How does a small protein grip a surface that mixes acidic loops, exposed backbone and hydrophobic patches? Polar groups need partners to replace the water they lose, while nonpolar ones need a close fit. That is the problem this FHA domain-containing protein from a Planctomycetota bacterium poses for a 66-residue minibinder.

Target: MSTETWILKDFFVQFGRMPKEEFLEKFDGGFLLVRFRDTPPLVVSLLRDPKFQLLIGSDEDCDLDFIGDPTLDPEHCKLVYHEGFKGWTVEDLDTSFGTHLDGDRLSAARPTLLRNRSVFKPGGGLTELQFYEAESLQARIAQSGVTRSLKRNKAPKDEGE

Starting binder: LDFPFFRVNLDRRRRRRRRGEGRDEREALRYFIKAYLAGNEPRSRDEYERVIREAIEAYERRRRRR

Backbone model:
């Protein structure tokens, strides 16, 4: 199993009709929803793998390379999966402009737990990454205007929510 | 996926190396942003992000006038 990337619109089209149980069987890890300037939003899959990490920065060797964000260091922050508690952390790599998680500036070199829907912004706010647990992203794509329209013909009335 | 200002490099065998093009310009912009922040000390996260965007715009305006 390897990390994959989609344009967000294509992700909705490809997986928006997939039953929840099938989706969660296919994707048992997490996701990043990536927003940067004028580029189309992306979805990046995250693996529940003891060796999994993503390096984020402006260097060409980064897994997510944001050369167009001048507020990122070459090696800016990293996202790591931890088998011991089956969760994900983000860590600022002692950078000039810092990394903010849910509005709070991270302490340098200290891994911090990502919660479902946590938003972290390396640098000055031009680059935004939002962490989703797989079930949460599935629920979001099921609620999209395109996906909601398609599912309305098959789903019972949702008046109880 | 490759965009002019952003790449996803999940397959390391296919990464293209960038030459050092624009490195001096990037460093100058980063210095300008730091100086701009020091002169316009933000009091909140929203102001911090706004001031950084202002700094980038101010830098680009000055560069175009040379």
């Amino acid at each position: 199993m390897s990390t994959e990337t989609w344009i967000l619109k294509d992700f909705f089209v490809q997986f928006g009709r997939m039953p929840k149980e099938e989706f969660l069987e296919k994707f048992d890890g997490g996701f990043l929803l990536v927003r940067f300037r004028d580029t189309p939003p992306l979805v990046v899959s995250l693996l529940r793998d003891p060796k999994f990490q993503l390096l984020i920065g402006s260097d060409e060797d980064c897994d997510l390379d944001f050369i167009g964000d001048p507020t990122l260091d070459p090696e800016h922050c990293k996202l790591v999966y931890h088998e011991g508690f089956k969760g994900w952390t983000v860590e600022d790599l002692d950078t000039s402009f810092g990394t903010h998680l849910d509005g709070d500036r991270l302490s340098a070199a200290r891994p911090t737990l990502l919660r479902n829907r946590s938003v972290f912004k390396p640098g000055g706010g031009l680059t935004e990454l939002q962490f989703y647990e797989a079930e949460s992203l599935q629920a979001r794509i099921a609620q999209s205007g395109v996906t909601r329209s398609l599912k309305r013909n098959k789903a019972p009335k949702d008046e109880g929510e | 996926l490759d965009f002019p200002f952003f790449r996803v490099n999940l397959d390391r065998r296919r990464r293209r190396r960038r030459r050092g093009e624009g490195r001096d310009e990037r460093e100058a912009l980063r210095y300008f942003i730091k100086a701009y922040l020091a002169g316009n000390e933000p009091r909140s996260r929203d102001e911090y992000e706004r001031v950084i965007r202002e700094a980038i715009e101010a830098y680009e305006r000055r560069r175009r006038r040379r």

The binder meets the site with a long N-terminal loop and two helices. Each variant carries mutations made in the parent, the best design so far. All structures and effects come from comparing computed interfaces, and none is measured.

## Position 7

Is the R7E variant a stronger or weaker binder than the parent? Neither: it is predicted to be about on par, and the parent stays. The binder's loop residue Arg7 hydrogen-bonds to the target's Asp65 backbone to backbone. Glutamate keeps that bond, which may explain why a negative charge beside Asp65 is tolerated.

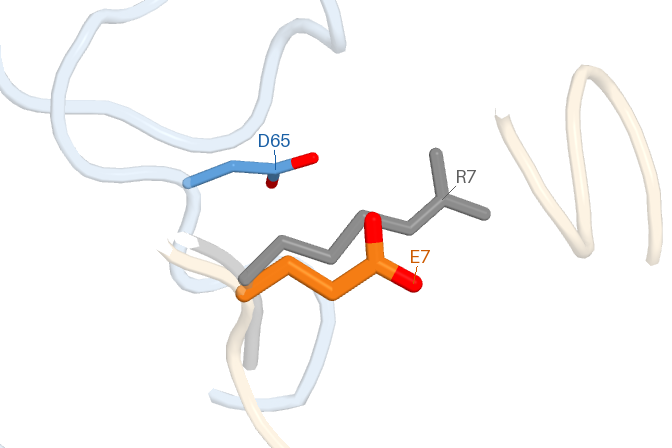
R7E beside the target's Asp65, with the old side chain gray, the new one orange and target residues blue. Here and below, any dashes link polar atoms that lie close in one sampled model; only those that persist from model to model count as bonds in the text.

## Positions 30 and 48

If R30I/Y48N were made, would binding suffer? Yes, badly, the prediction says. From the binder's first helix, Arg30 forms a salt bridge with the target's Asp73, hydrogen-bonds to Ser96 and the backbone of Pro70 and Leu72, and rests on Phe97. Tyr48, on the second helix, bonds to the backbone of that same Phe97. Isoleucine cannot supply arginine's polar contacts, but the variant has no reliable pose, and either mutation could be responsible.

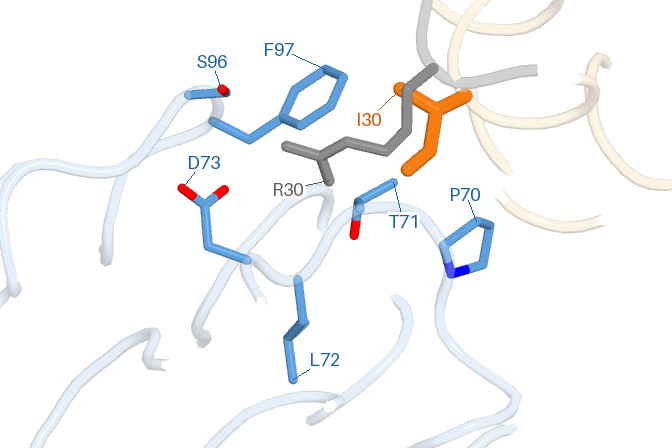
R30I near the target's Pro70, Leu72, Asp73, Ser96 and Phe97.

## Positions 9 and 30

Say we engineer N9E/R30V into the binder: gain, loss or no real change? A large predicted loss, with no dependable placement on the target. The binder's Asn9 hydrogen-bonds to the backbone of the target's Glu60, Cys62 and Asp63. Glutamate would bring negative charge to this acidic loop, while valine removes the Arg30 side-chain network. Both are plausible costs.

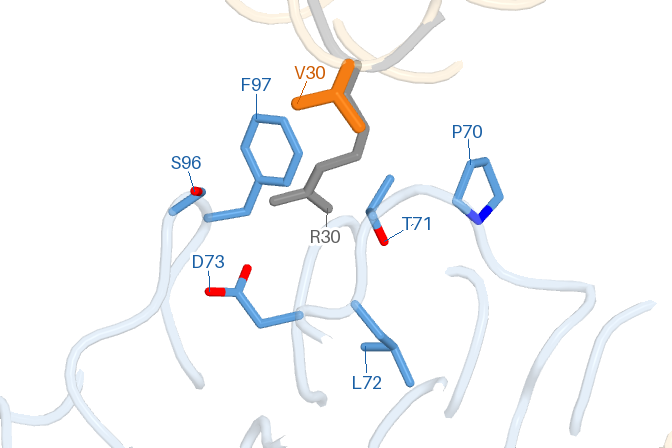
R30V near the target's Pro70, Leu72, Asp73 and Phe97.

## Positions 30 and 49

Does R30Q/E49A bind more strongly or more weakly than the parent? Far more weakly, by prediction, and its pose is uncertain. Glutamine can donate hydrogen bonds but lacks arginine's charge and reach. Alanine removes the salt bridge from the binder's Glu49, on the second helix, to the target's Lys121. The repeated losses suggest that Arg30 matters, though it is never mutated alone.

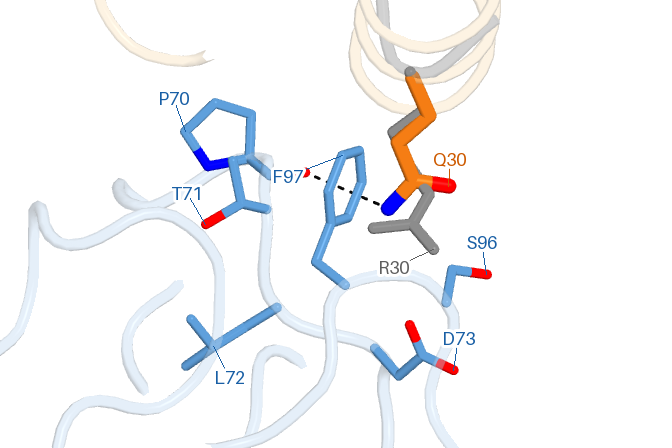
R30Q near the target's Pro70, Leu72, Asp73 and Ser96.

## Positions 5 and 26

Would F5E/R26M hurt binding? Yes, severely, according to the prediction. The binder's Phe5 lies against the target's Phe36 and Gly68, bonding through its backbone to Ile67 and Gly68. Arg26, on the first helix, hydrogen-bonds to the target's Ser58 and the backbone of Ile67, Asp69 and Leu72. Methionine cannot replace those bonds, and glutamate puts charge by an aromatic ring. No trustworthy pose emerges to tell these effects apart.

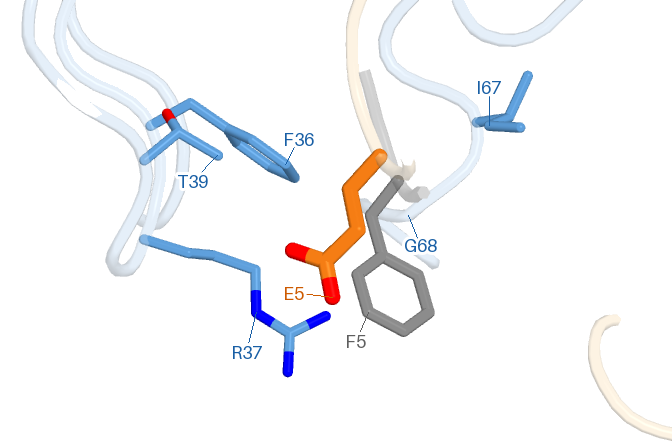
F5E near the target's Phe36, Ile67 and Gly68.

## Positions 34 and 52

Suppose we introduce K34F/I52M: does binding gain, lose or hold? It loses heavily in the prediction. The binder's Lys34 and Ile52 both touch the target's Phe97, one from each helix, and Ile52 also meets Thr71 and Gly124. A bulky ring and a longer chain might crowd this region, but with the pose unresolved, that remains a guess.

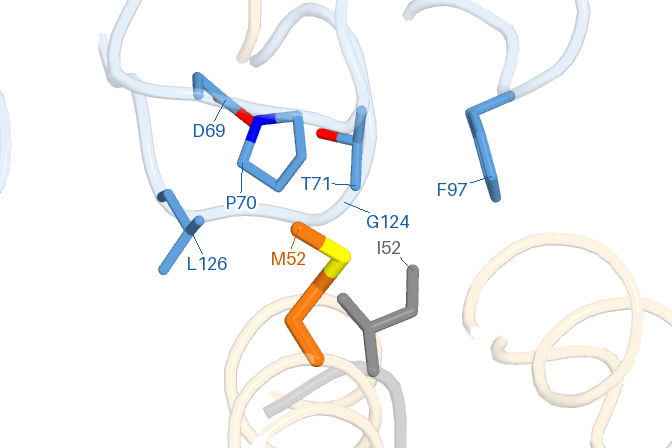
I52M, laid onto the parent's pose, near the target's Thr71, Phe97 and Gly124.

## Positions 8 and 29

Is V8D/L29W stronger or weaker than the parent? It is predicted to be weaker, and cannot be placed with confidence. The binder's loop residue Val8 nestles against the target's Thr5 and Leu64, while Leu29, on the first helix, covers Pro70. Aspartate suits a nonpolar contact poorly and tryptophan needs more room, so either may contribute.

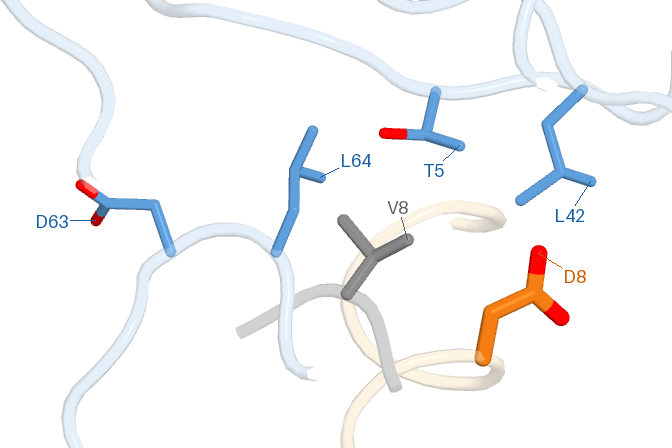
V8D, laid onto the parent's pose, near the target's Thr5, Asp63 and Leu64.

## Position 52

If I52V were made, would binding suffer? No, predicted binding actually improves, and this variant becomes the parent. Valine, one carbon smaller, keeps contact with the target's Gly124 but leaves Thr71 and Phe97. The binder's Arg30 also loses its bond to the target's Ser96, and its Leu37 leaves Phe97. These losses do not explain the gain, though a smaller side chain may let the helices settle more comfortably.

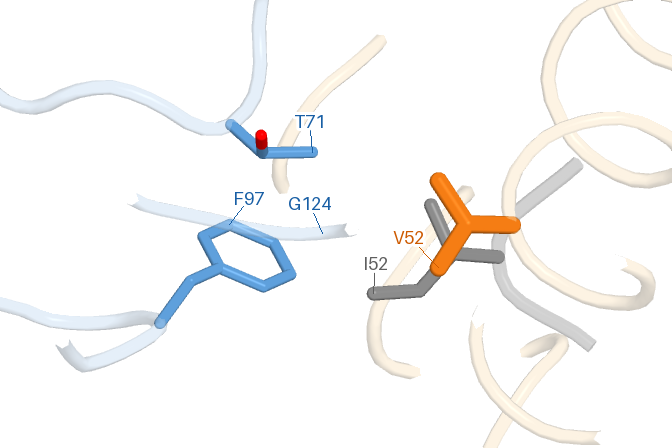
I52V with the target's Thr71, Phe97 and Gly124.

## Positions 5 and 7

Say we build in F5G/R7H: gain, loss or no real change? A predicted gain, and both mutations carry forward. The binder's Gly5 gives up the ring contact with the target's Phe36 but adds a backbone bond to Ile67 alongside the one to Gly68. His7 keeps the backbone bond to the target's Asp65 and now also leans against it.

Nearby, the binder's Phe3 and Phe6 pick up the target's Thr39 and Val34, respectively, while its Lys34 bonds to the Ser96 backbone. The loop may sit better, though neither mutation can be credited alone.

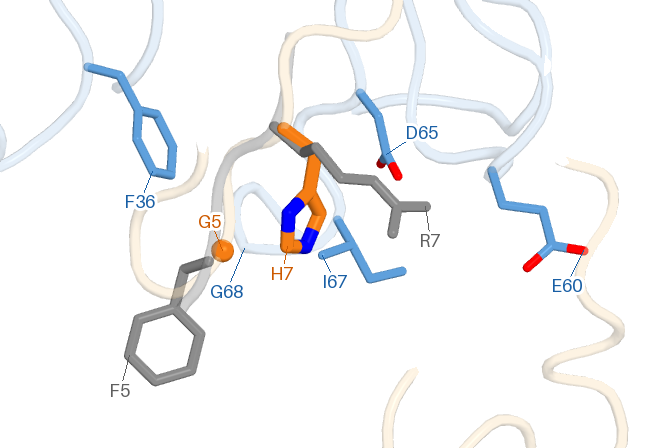
F5G/R7H with the target's Phe36, Asp65, Ile67 and Gly68.

## Position 49

Does E49D bind more strongly or more weakly than the parent? Much more weakly, in the model. Aspartate retains the salt bridge to the target's Lys121 but loses glutamate's contact with Gly125. The binder's Arg45 also loses its bond to the target's Gly123 backbone and ends up near the like charge of Lys121. Keeping the bridge with a shorter side chain may pull the helix out of position.

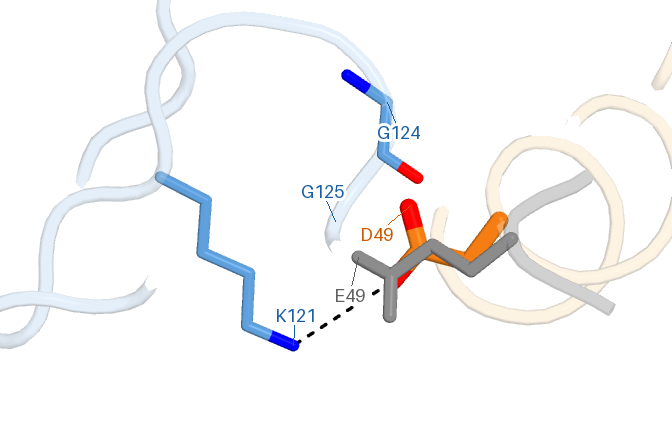
E49D with the target's Lys121, Gly124 and Gly125.

## Position 26

Would binding suffer with R26Y? Yes, a steep drop is predicted. Tyrosine still hydrogen-bonds to the target's Ser58 and the backbone of Asp69 and Leu72, and still touches Pro70. The bond to the Ile67 backbone goes, as does the one from the binder's Lys34 to the Ser96 backbone. This cluster of oxygens probably favors arginine's positive charge and multiple donors over a neutral hydroxyl.

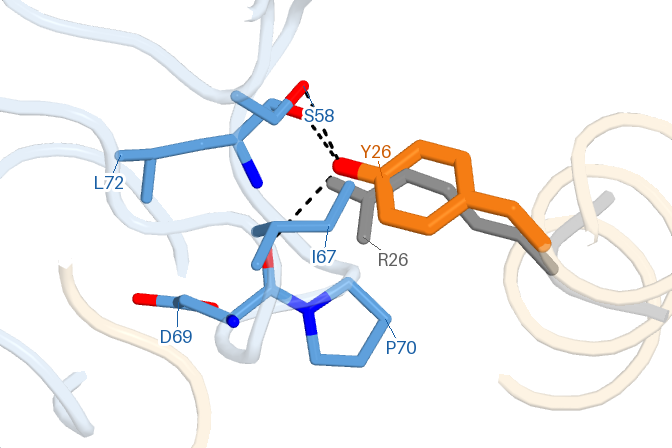
R26Y with the target's Ser58, Ile67, Asp69, Pro70 and Leu72.

## Positions 18 and 45

Suppose we make R18H/R45W: does binding rise, fall or stay level? It is predicted to fall. The binder's loop residue Arg18 forms a salt bridge with the target's Asp65, bonds to the Ser58 backbone and touches Glu60 and Ile67, whereas histidine makes no lasting contact. On the second helix, Trp45 spreads over the target's His100, Lys121, Gly124 and Gly125 but lacks arginine's bond to Gly123. The added packing apparently fails to repay the lost polar contacts.

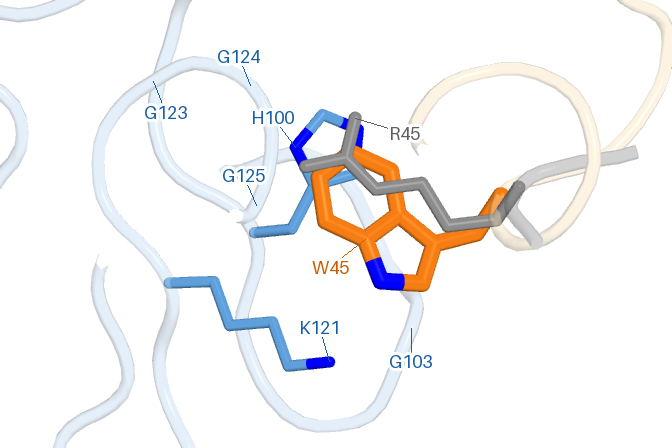
R45W with the target's His100, Lys121, Gly123, Gly124 and Gly125.

## Position 29

Is L29M a stronger or weaker binder than the parent? Neither, as the two are predicted to be about level, so leucine stays. Methionine covers the target's Pro70 just as leucine does, suggesting that either medium-sized hydrophobic side chain can serve.

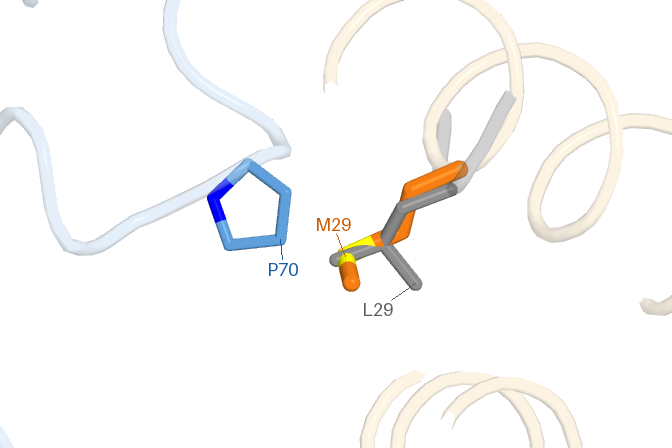
L29M against the target's Pro70.

## Positions 26 and 56

If R26Y/I56V were made, would binding suffer? Yes, greatly, by prediction. Here the binder's Tyr26 merely rests on the target's Ile67 and Gly68, with none of arginine's hydrogen bonds. On the second helix, Val56 trades isoleucine's contact with the target's Pro70 for Leu126. A new salt bridge from the binder's Glu60 to the target's Arg37 does not rescue the variant. Since R26Y alone is so costly, valine's share is unclear.

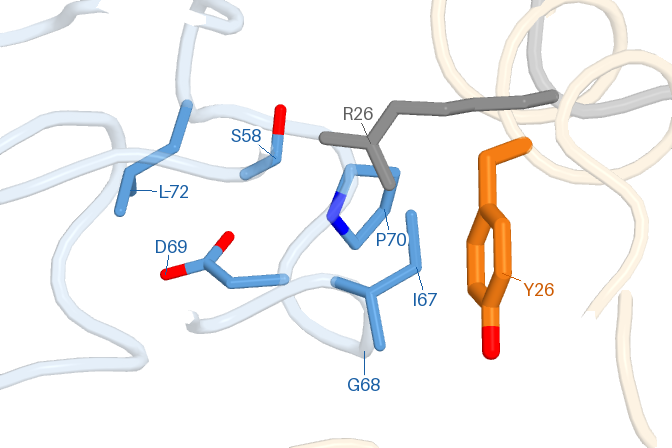
R26Y with the target's Ser58, Ile67, Gly68, Asp69, Pro70 and Leu72.

## Position 56

Say we engineer I56M: gain, loss or no real change? A large predicted loss. Methionine keeps isoleucine's contact with the target's Pro70 and adds Leu126, so the contacts offer no clear explanation. Isoleucine's compact, branched shape may fit better.

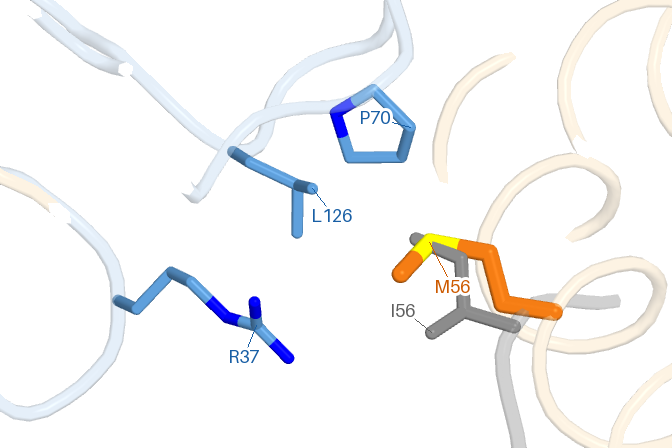
I56M with the target's Arg37, Pro70 and Leu126.

## Position 17

Does R17F come out stronger or weaker than the parent? Weaker, in the prediction. The binder's loop residue Arg17 only grazes the target's Glu60, whereas phenylalanine lies against it. A ring is a poor partner for a carboxylate, and the lost positive charge may have helped near this acidic loop.

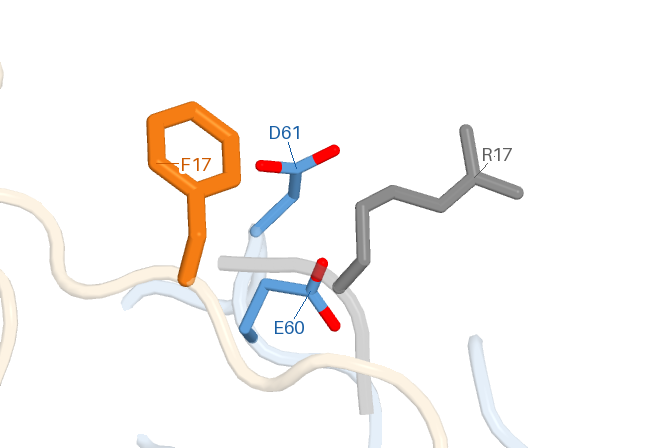
R17F near the target's Glu60 and Asp61, with the parent laid onto the new pose.

## What the target asks of a binder

The best design carries F5G/R7H/I52V. It is predicted to bind far better than the starting binder, with a confidently modelled interface.

Final binder: LDFPGFHVNLDRRRRRRRRGEGRDEREALRYFIKAYLAGNEPRSRDEYERVVREAIEAYERRRRRR

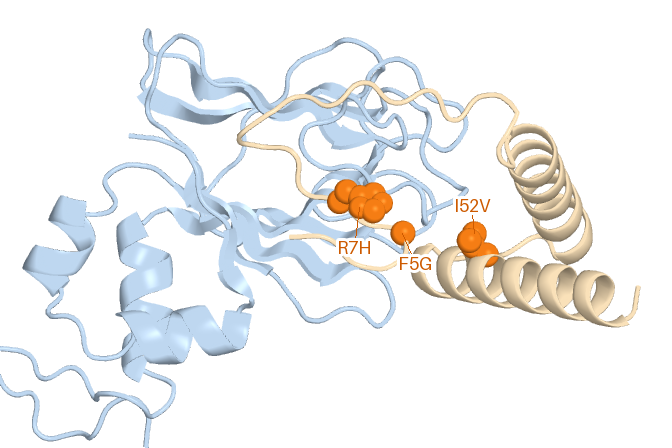
The final complex, with the target pale blue, the binder pale orange and the mutated side chains as orange spheres.

The predictions favor a binder loop that pairs its backbone with the target's Asp63, Asp65, Ile67 and Gly68, while its Phe3, Phe6 and Val8 cover the neighboring hydrophobic surface. Glycine at binder position 5 and histidine at 7 work well together there.

Facing the target's acidic residues and backbone oxygens, the predictions favor arginine, most clearly at binder position 26, also at 17, and probably at 18 and 30. Position 49 prefers glutamate's full length for pairing with the target's Lys121. The binder's hydrophobic positions call for particular shapes: valine at 52, isoleucine at 56, and leucine or methionine at 29.

The changes to avoid, on these predictions, are replacing those arginines with neutral side chains, shortening the binder's Glu49, and lengthening its Ile56 for the sake of extra contact.